Student: The target is the flagellar export chaperone FliS from Eubacteriales: MSGNPYQKYKEEAVMTMTPGEMLLLLYDELLKRLTLAELHLNKENFNEFEKQVTRSEEIVRYLKETLDFQYPISRELYQMYDFFLVELSRAHASRKKELLQEVRRLAQELREAFGEAEKKVSE

The starting design is a 94-residue minibinder: SFLSLFSDEPEGELTEEERAQEARNRAGVQQGNSTIQKISSGLEGAKHERAILLKLKAYLERRLAAGIDPELARRQLAIVNERIAAIEAMIRAQ

The two are predicted to dock like this:
Amino acid sequence: MSGNPYQKYKEEAVMTMTPGEMLLLLYDELLKRLTLAELHLNKENFNEFEKQVTRSEEIVRYLKETLDFQYPISRELYQMYDFFLVELSRAHASRKKELLQEVRRLAQELREAFGEAEKKVSE
Amino acid sequence: SFLSLFSDEPEGELTEEERAQEARNRAGVQQGNSTIQKISSGLEGAKHERAILLKLKAYLERRLAAGIDPELARRQLAIVNERIAAIEAMIRAQ
């Protein structure tokens, strides 16, 4: 049962999204949480840092689980998402922010590439 | 669930209706993947894929040098190198 007003609002917004918009929303959330994870790490708010890393891992797992394996690029994306998960696990354990930054940079590149593809679909 | 990814609060037990919505959300994201994966096969997509694969290659090389899961790293590296070569050939053909 969802009693959270913000979650109910997001449920309604998602019902109106295209599949491409839903995918890009996951990338945008991942990028936001990686930025927050680094911010909390810099402030030594380690409990919040760990929450953001854990949520980031959940987003990456969701992206990995929803790949369409009939396309050749899906195998490479699967490996990239495994890369993200390994690096995030190492960032969690070592608290080295450069590992977060590397994942964020790669995720940003994917977001930009997929954003351009979504524009062409929407034309 | 898809919606729980955007919340900091623990997700409780989903109702039957919420589970049905989650199944639709999951299918939607998969359809988004299908559409974008199909379109990302052009020249610009290939250049982005190559850039990403080069970073993955560097990571796998670091794992191999560190002795972390070396058998897996070697297999993944072989796949990555083969794909990079194919993409570079495609880009050169333009």

Where do they meet?

Tutor: All structures and binding effects here are model predictions, with no assay behind them. Binder helix 1 sets F2, L5 and F6 against a patch including target L25, L26 and Y62. Helix 2 runs past target T66 and D68 toward F114, and helix 3 covers target M80 and F83. Each variant is compared with its parent, the best design so far.

Student: What does S34F do to the binder?

Tutor: Predicted binding is weaker. Serine hydrogen-bonds to target D68, while phenylalanine rests against target Y71 instead. The ring contact apparently cannot repay the lost bond.

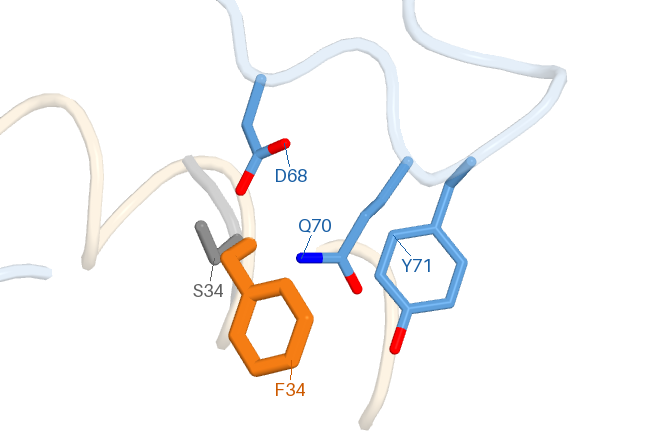
S34F, with the old side chain gray, the new one orange, and target D68, Q70 and Y71 blue. Dashes in these pictures mark polar contacts in a single prediction; a bond that most other predictions lack is treated as absent in the text.

Student: And S7L+I52Y?

Tutor: Expected binding is about the same. Binder position 7 holds target R33 and R55 through its backbone, so leucine keeps those bonds while reaching target Y6. Tyrosine retains isoleucine's contacts with target M80 and L110 and adds E109, but some contacts elsewhere disappear.

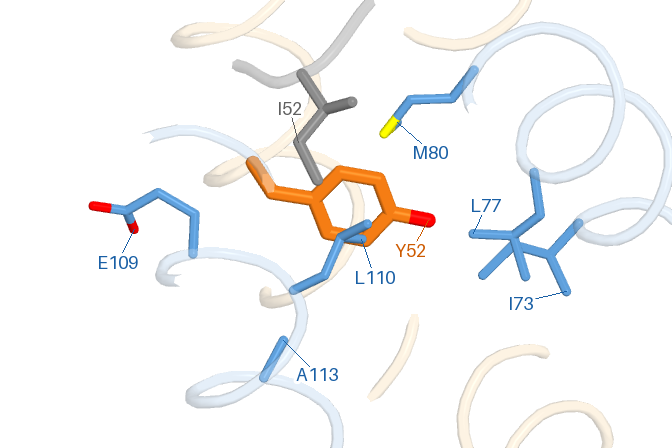
I52Y beside target M80, E109 and L110.

Student: What about E9F?

Tutor: The model sees no real change. Either side chain at this loop position only grazes target N4 and R55.

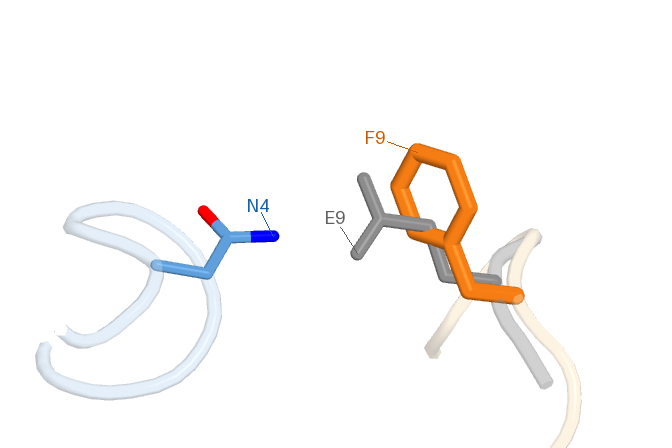
E9F with target N4.

Student: How does A51S fare?

Tutor: It is about as likely to bind, by the model. Alanine only brushes target E109, and serine finds no lasting partner.

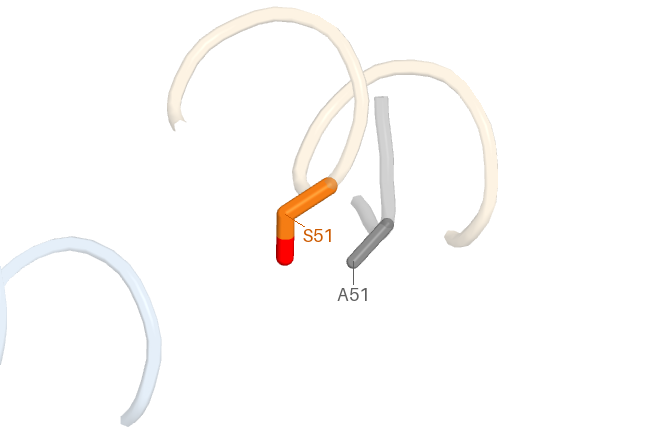
A51S, with the old binder overlaid on the new pose and no target residue close enough to draw.

Student: What happens with S40L?

Tutor: This variant is expected to be a stronger binder and becomes the parent. Serine scarcely reaches target I73, F114 and A117, whereas leucine settles against them, probably filling a hydrophobic gap.

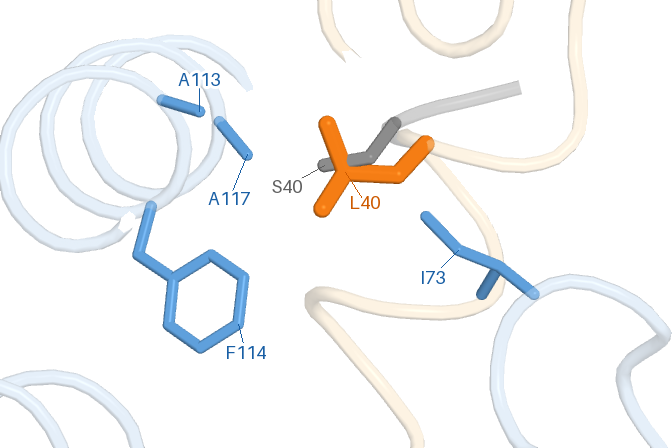
S40L among target I73, A113, F114 and A117.

Student: And Q37K?

Tutor: Predicted binding is much weaker. Lysine still lies against target Y71, I73 and L77, but loses glutamine's hydrogen bond to the backbone of target D68. Nearby, binder N33 loses a hydrogen bond to target T66 and contact with L67. The substitution seems to loosen a shared polar anchor.

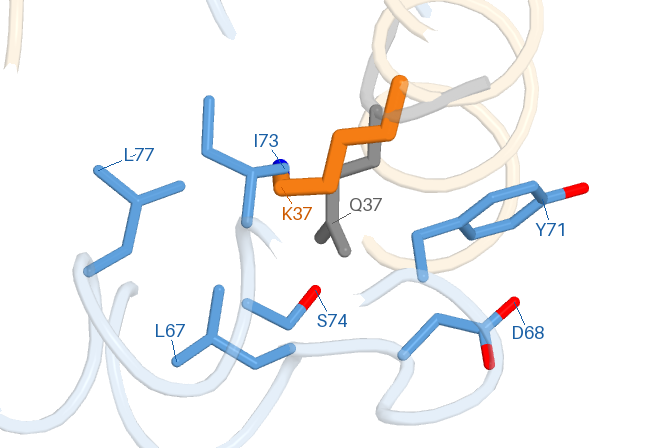
Q37K with target D68, Y71, I73 and L77.

Student: What does Q30R do?

Tutor: It leaves predicted binding essentially unchanged. Glutamine rests on target T66, while arginine only skims E65 and T66 without forming a salt bridge.

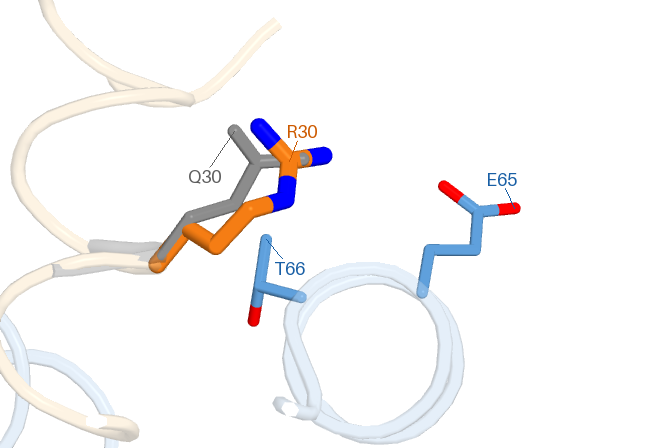
Q30R near target E65 and T66.

Student: How about T35Q+L56M?

Tutor: The variant is more likely to bind, by the model, and both substitutions carry forward. Glutamine keeps threonine's contact with target V121. Methionine stays on target F83 and trades M80 for L106, perhaps because its flexible chain suits that hydrophobic surface. Binder I36, I52 and K55 also gain contacts. Neither substitution appears alone, so the credit cannot be divided.

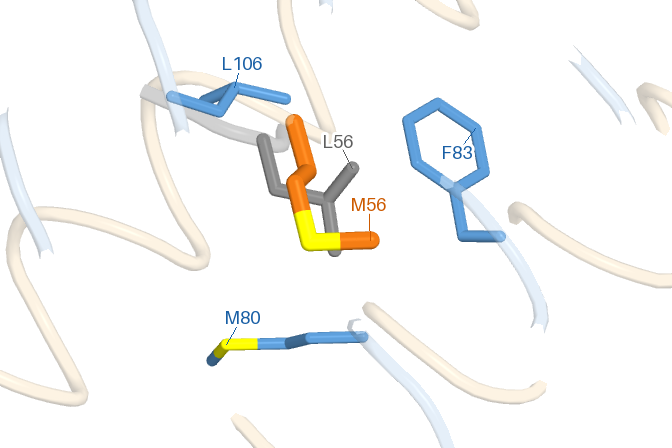
L56M beside target M80, F83 and L106.

Student: And R26L?

Tutor: Expected binding holds level. Leucine gives up arginine's salt bridge to target E65 but stays against Y62, suggesting that the bridge adds little.

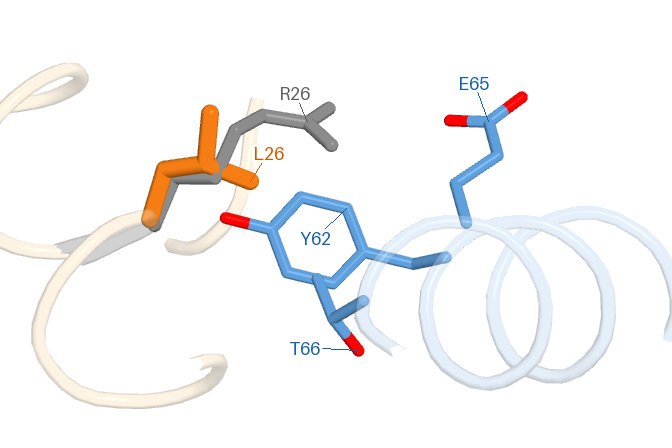
R26L with target Y62, E65 and T66.

Student: What comes of I36Q?

Tutor: It is expected to be a weaker binder. Isoleucine nestles against target L23, F114, A117 and E118. Glutamine keeps all but E118 and even hydrogen-bonds to the backbone of target F114. Burying a polar amide among hydrophobic neighbours probably costs more than that bond returns.

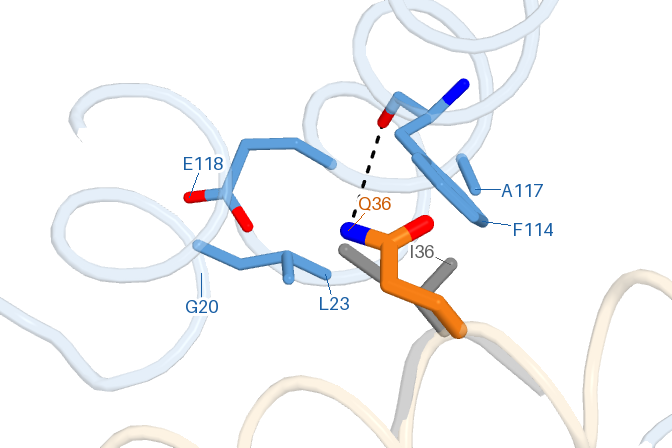
I36Q among target L23, F114, A117 and E118.

Student: What about Q37I+K55N?

Tutor: The model makes this variant less likely to bind. Isoleucine stays against target Y71, I73 and L77, but its side chain cannot hydrogen-bond to the D68 backbone. Asparagine escapes lysine's like-charge pairing with target R105, yet forfeits the salt bridge to target E109. Either loss could matter, though the first echoes Q37K.

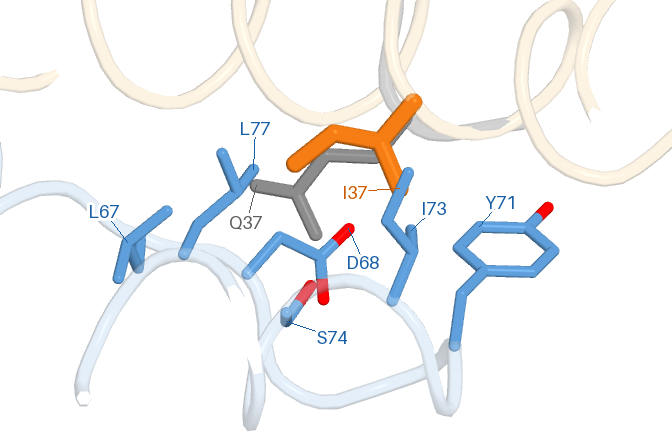
Q37I with target D68, Y71, I73 and L77.

Student: And G32I+R62N?

Tutor: This is expected to be a far weaker binder. Glycine lies just within reach of target P19, G20 and L23. Isoleucine presses on those and V121, while binder Q31 and N33 lose contacts, so its bulk may wedge the helix away. R62N also removes a salt bridge to target E102, along with a like-charge approach to R105, so the blame is uncertain.

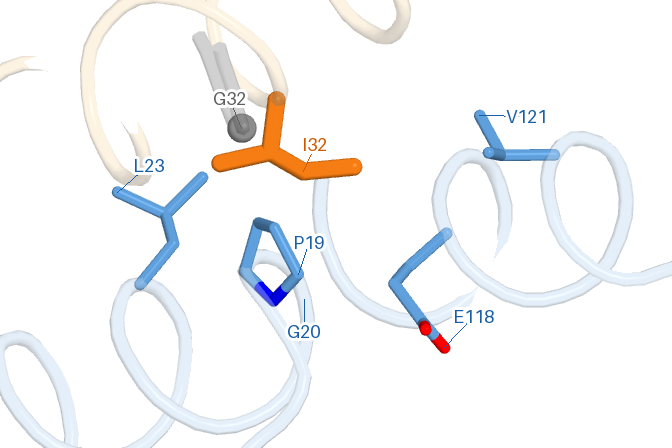
G32I beside target P19, G20, L23 and V121.

Student: How does N33Q+Y59W fare?

Tutor: Predicted binding is comparable to the parent's. Glutamine still hydrogen-bonds to target T66, with its backbone partner shifting from T66 to L63. Tryptophan loses tyrosine's bond to target E87, but reaches M80, F84 and L106 and bonds to the E102 backbone. Contacts elsewhere come and go, and the changes may cancel.

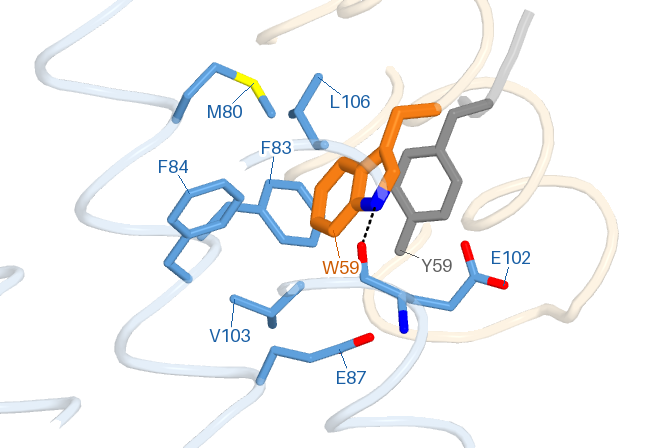
Y59W near target M80, F83, F84, E87, E102 and L106, with the old binder overlaid on the new pose.

Student: What does E49I do?

Tutor: Predicted binding is much stronger, making this the new parent. Glutamate puts its negative charge beside target E76. Isoleucine touches the same residue without that charge and also leans on target I73. Relief of repulsion and added hydrophobic contact probably both help.

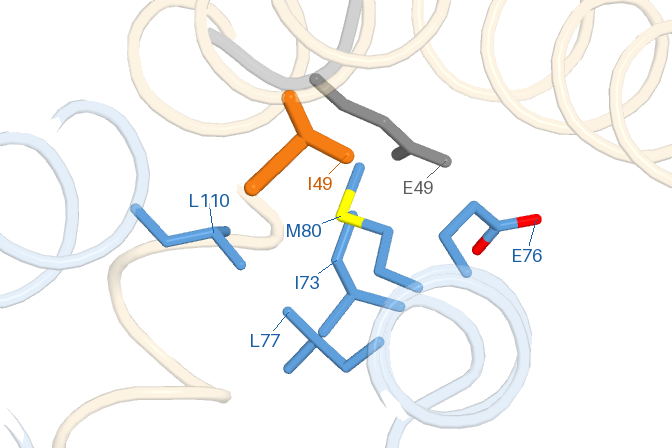
E49I with target I73, E76 and L77.

Student: And S7E?

Tutor: The likelihood of binding hardly moves, by the model. The backbone bonds to target R33 and R55 persist, and glutamate adds no salt bridge.

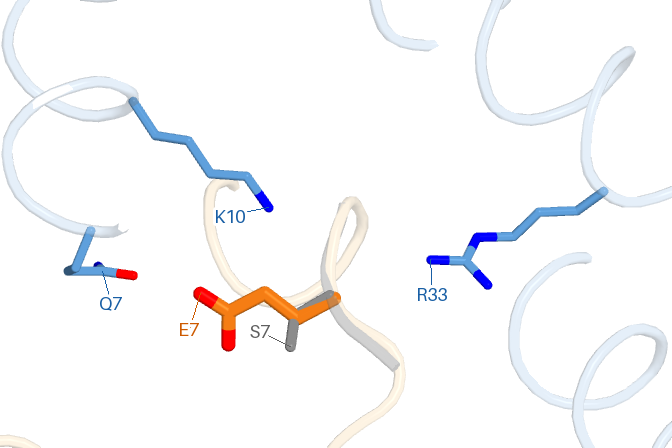
S7E near target Q7, K10 and R33.

Student: What about N25Y?

Tutor: It is expected to bind about as well as the parent. Tyrosine keeps asparagine's contact with target M22 and extends to V14, with no evident benefit.

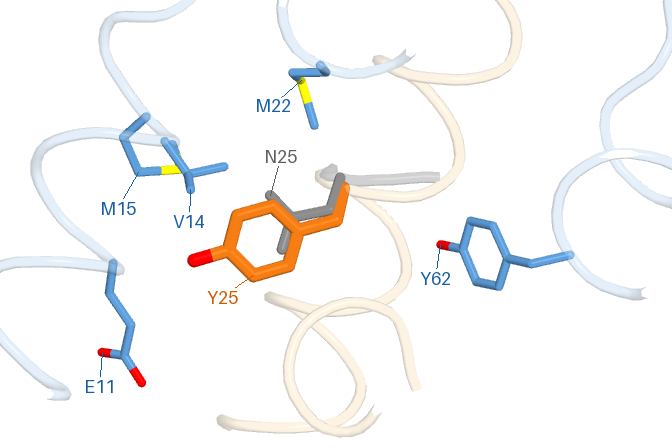
N25Y beside target V14 and M22.

Student: And Q31L+H48V?

Tutor: Predicted binding stays similar. Leucine takes over glutamine's contact with target P19. Histidine lies against target E112 and A113, whereas valine hardly reaches A113, so those contacts appear dispensable.

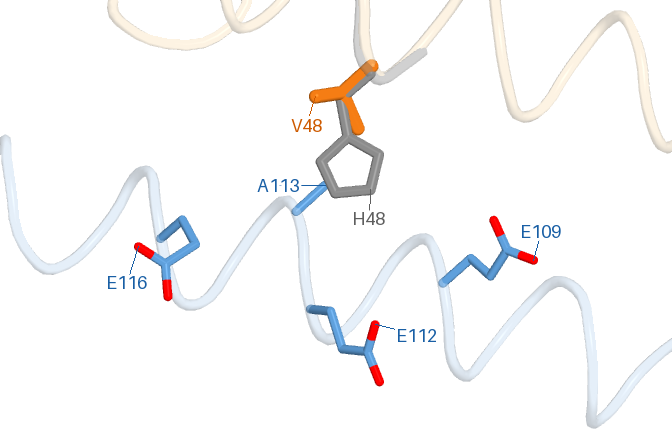
H48V with target E112 and A113.

Student: Which design comes out best overall?

Tutor: The one carrying T35Q+S40L+E49I+L56M, expected to be a much stronger binder than the start, with a confidently predicted interface: SFLSLFSDEPEGELTEEERAQEARNRAGVQQGNSQIQKILSGLEGAKHIRAILLKMKAYLERRLAAGIDPELARRQLAIVNERIAAIEAMIRAQ

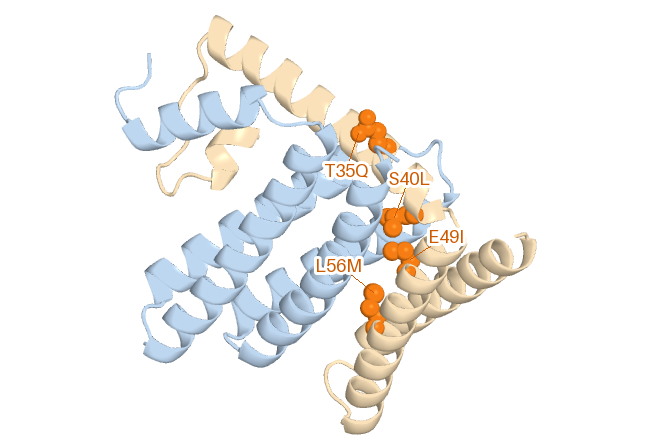
The final complex, with the target pale blue, the binder pale orange, and side chains that differ from the start as orange spheres.

Student: So what does this target want from a binder?

Tutor: The predictions favor aliphatic side chains at the hydrophobic centre: binder I36 against target L23 and F114, binder L40 against target I73 and F114, and binder I49 beside target I73 and E76. Binder Q35 and M56 are favored as a pair. Binder F2, L5, F6 and V29 cover another hydrophobic patch, though no variant tests them.

Around the target's D68 loop, the model prefers hydrogen-bonding side chains, particularly binder Q37 and S34, with an amide at binder position 33 holding target T66. Binder positions 7, 9, 25, 26, 30 and 51 tolerate the substitutions tried.

The predictions argue against a negative charge at binder position 49, a polar side chain at 36, and giving up the bonds to target D68. Less certainly, they favor keeping binder position 32 small. Extra contact alone is no guarantee of predicted gain: the side chain's chemistry has to suit the surface it meets.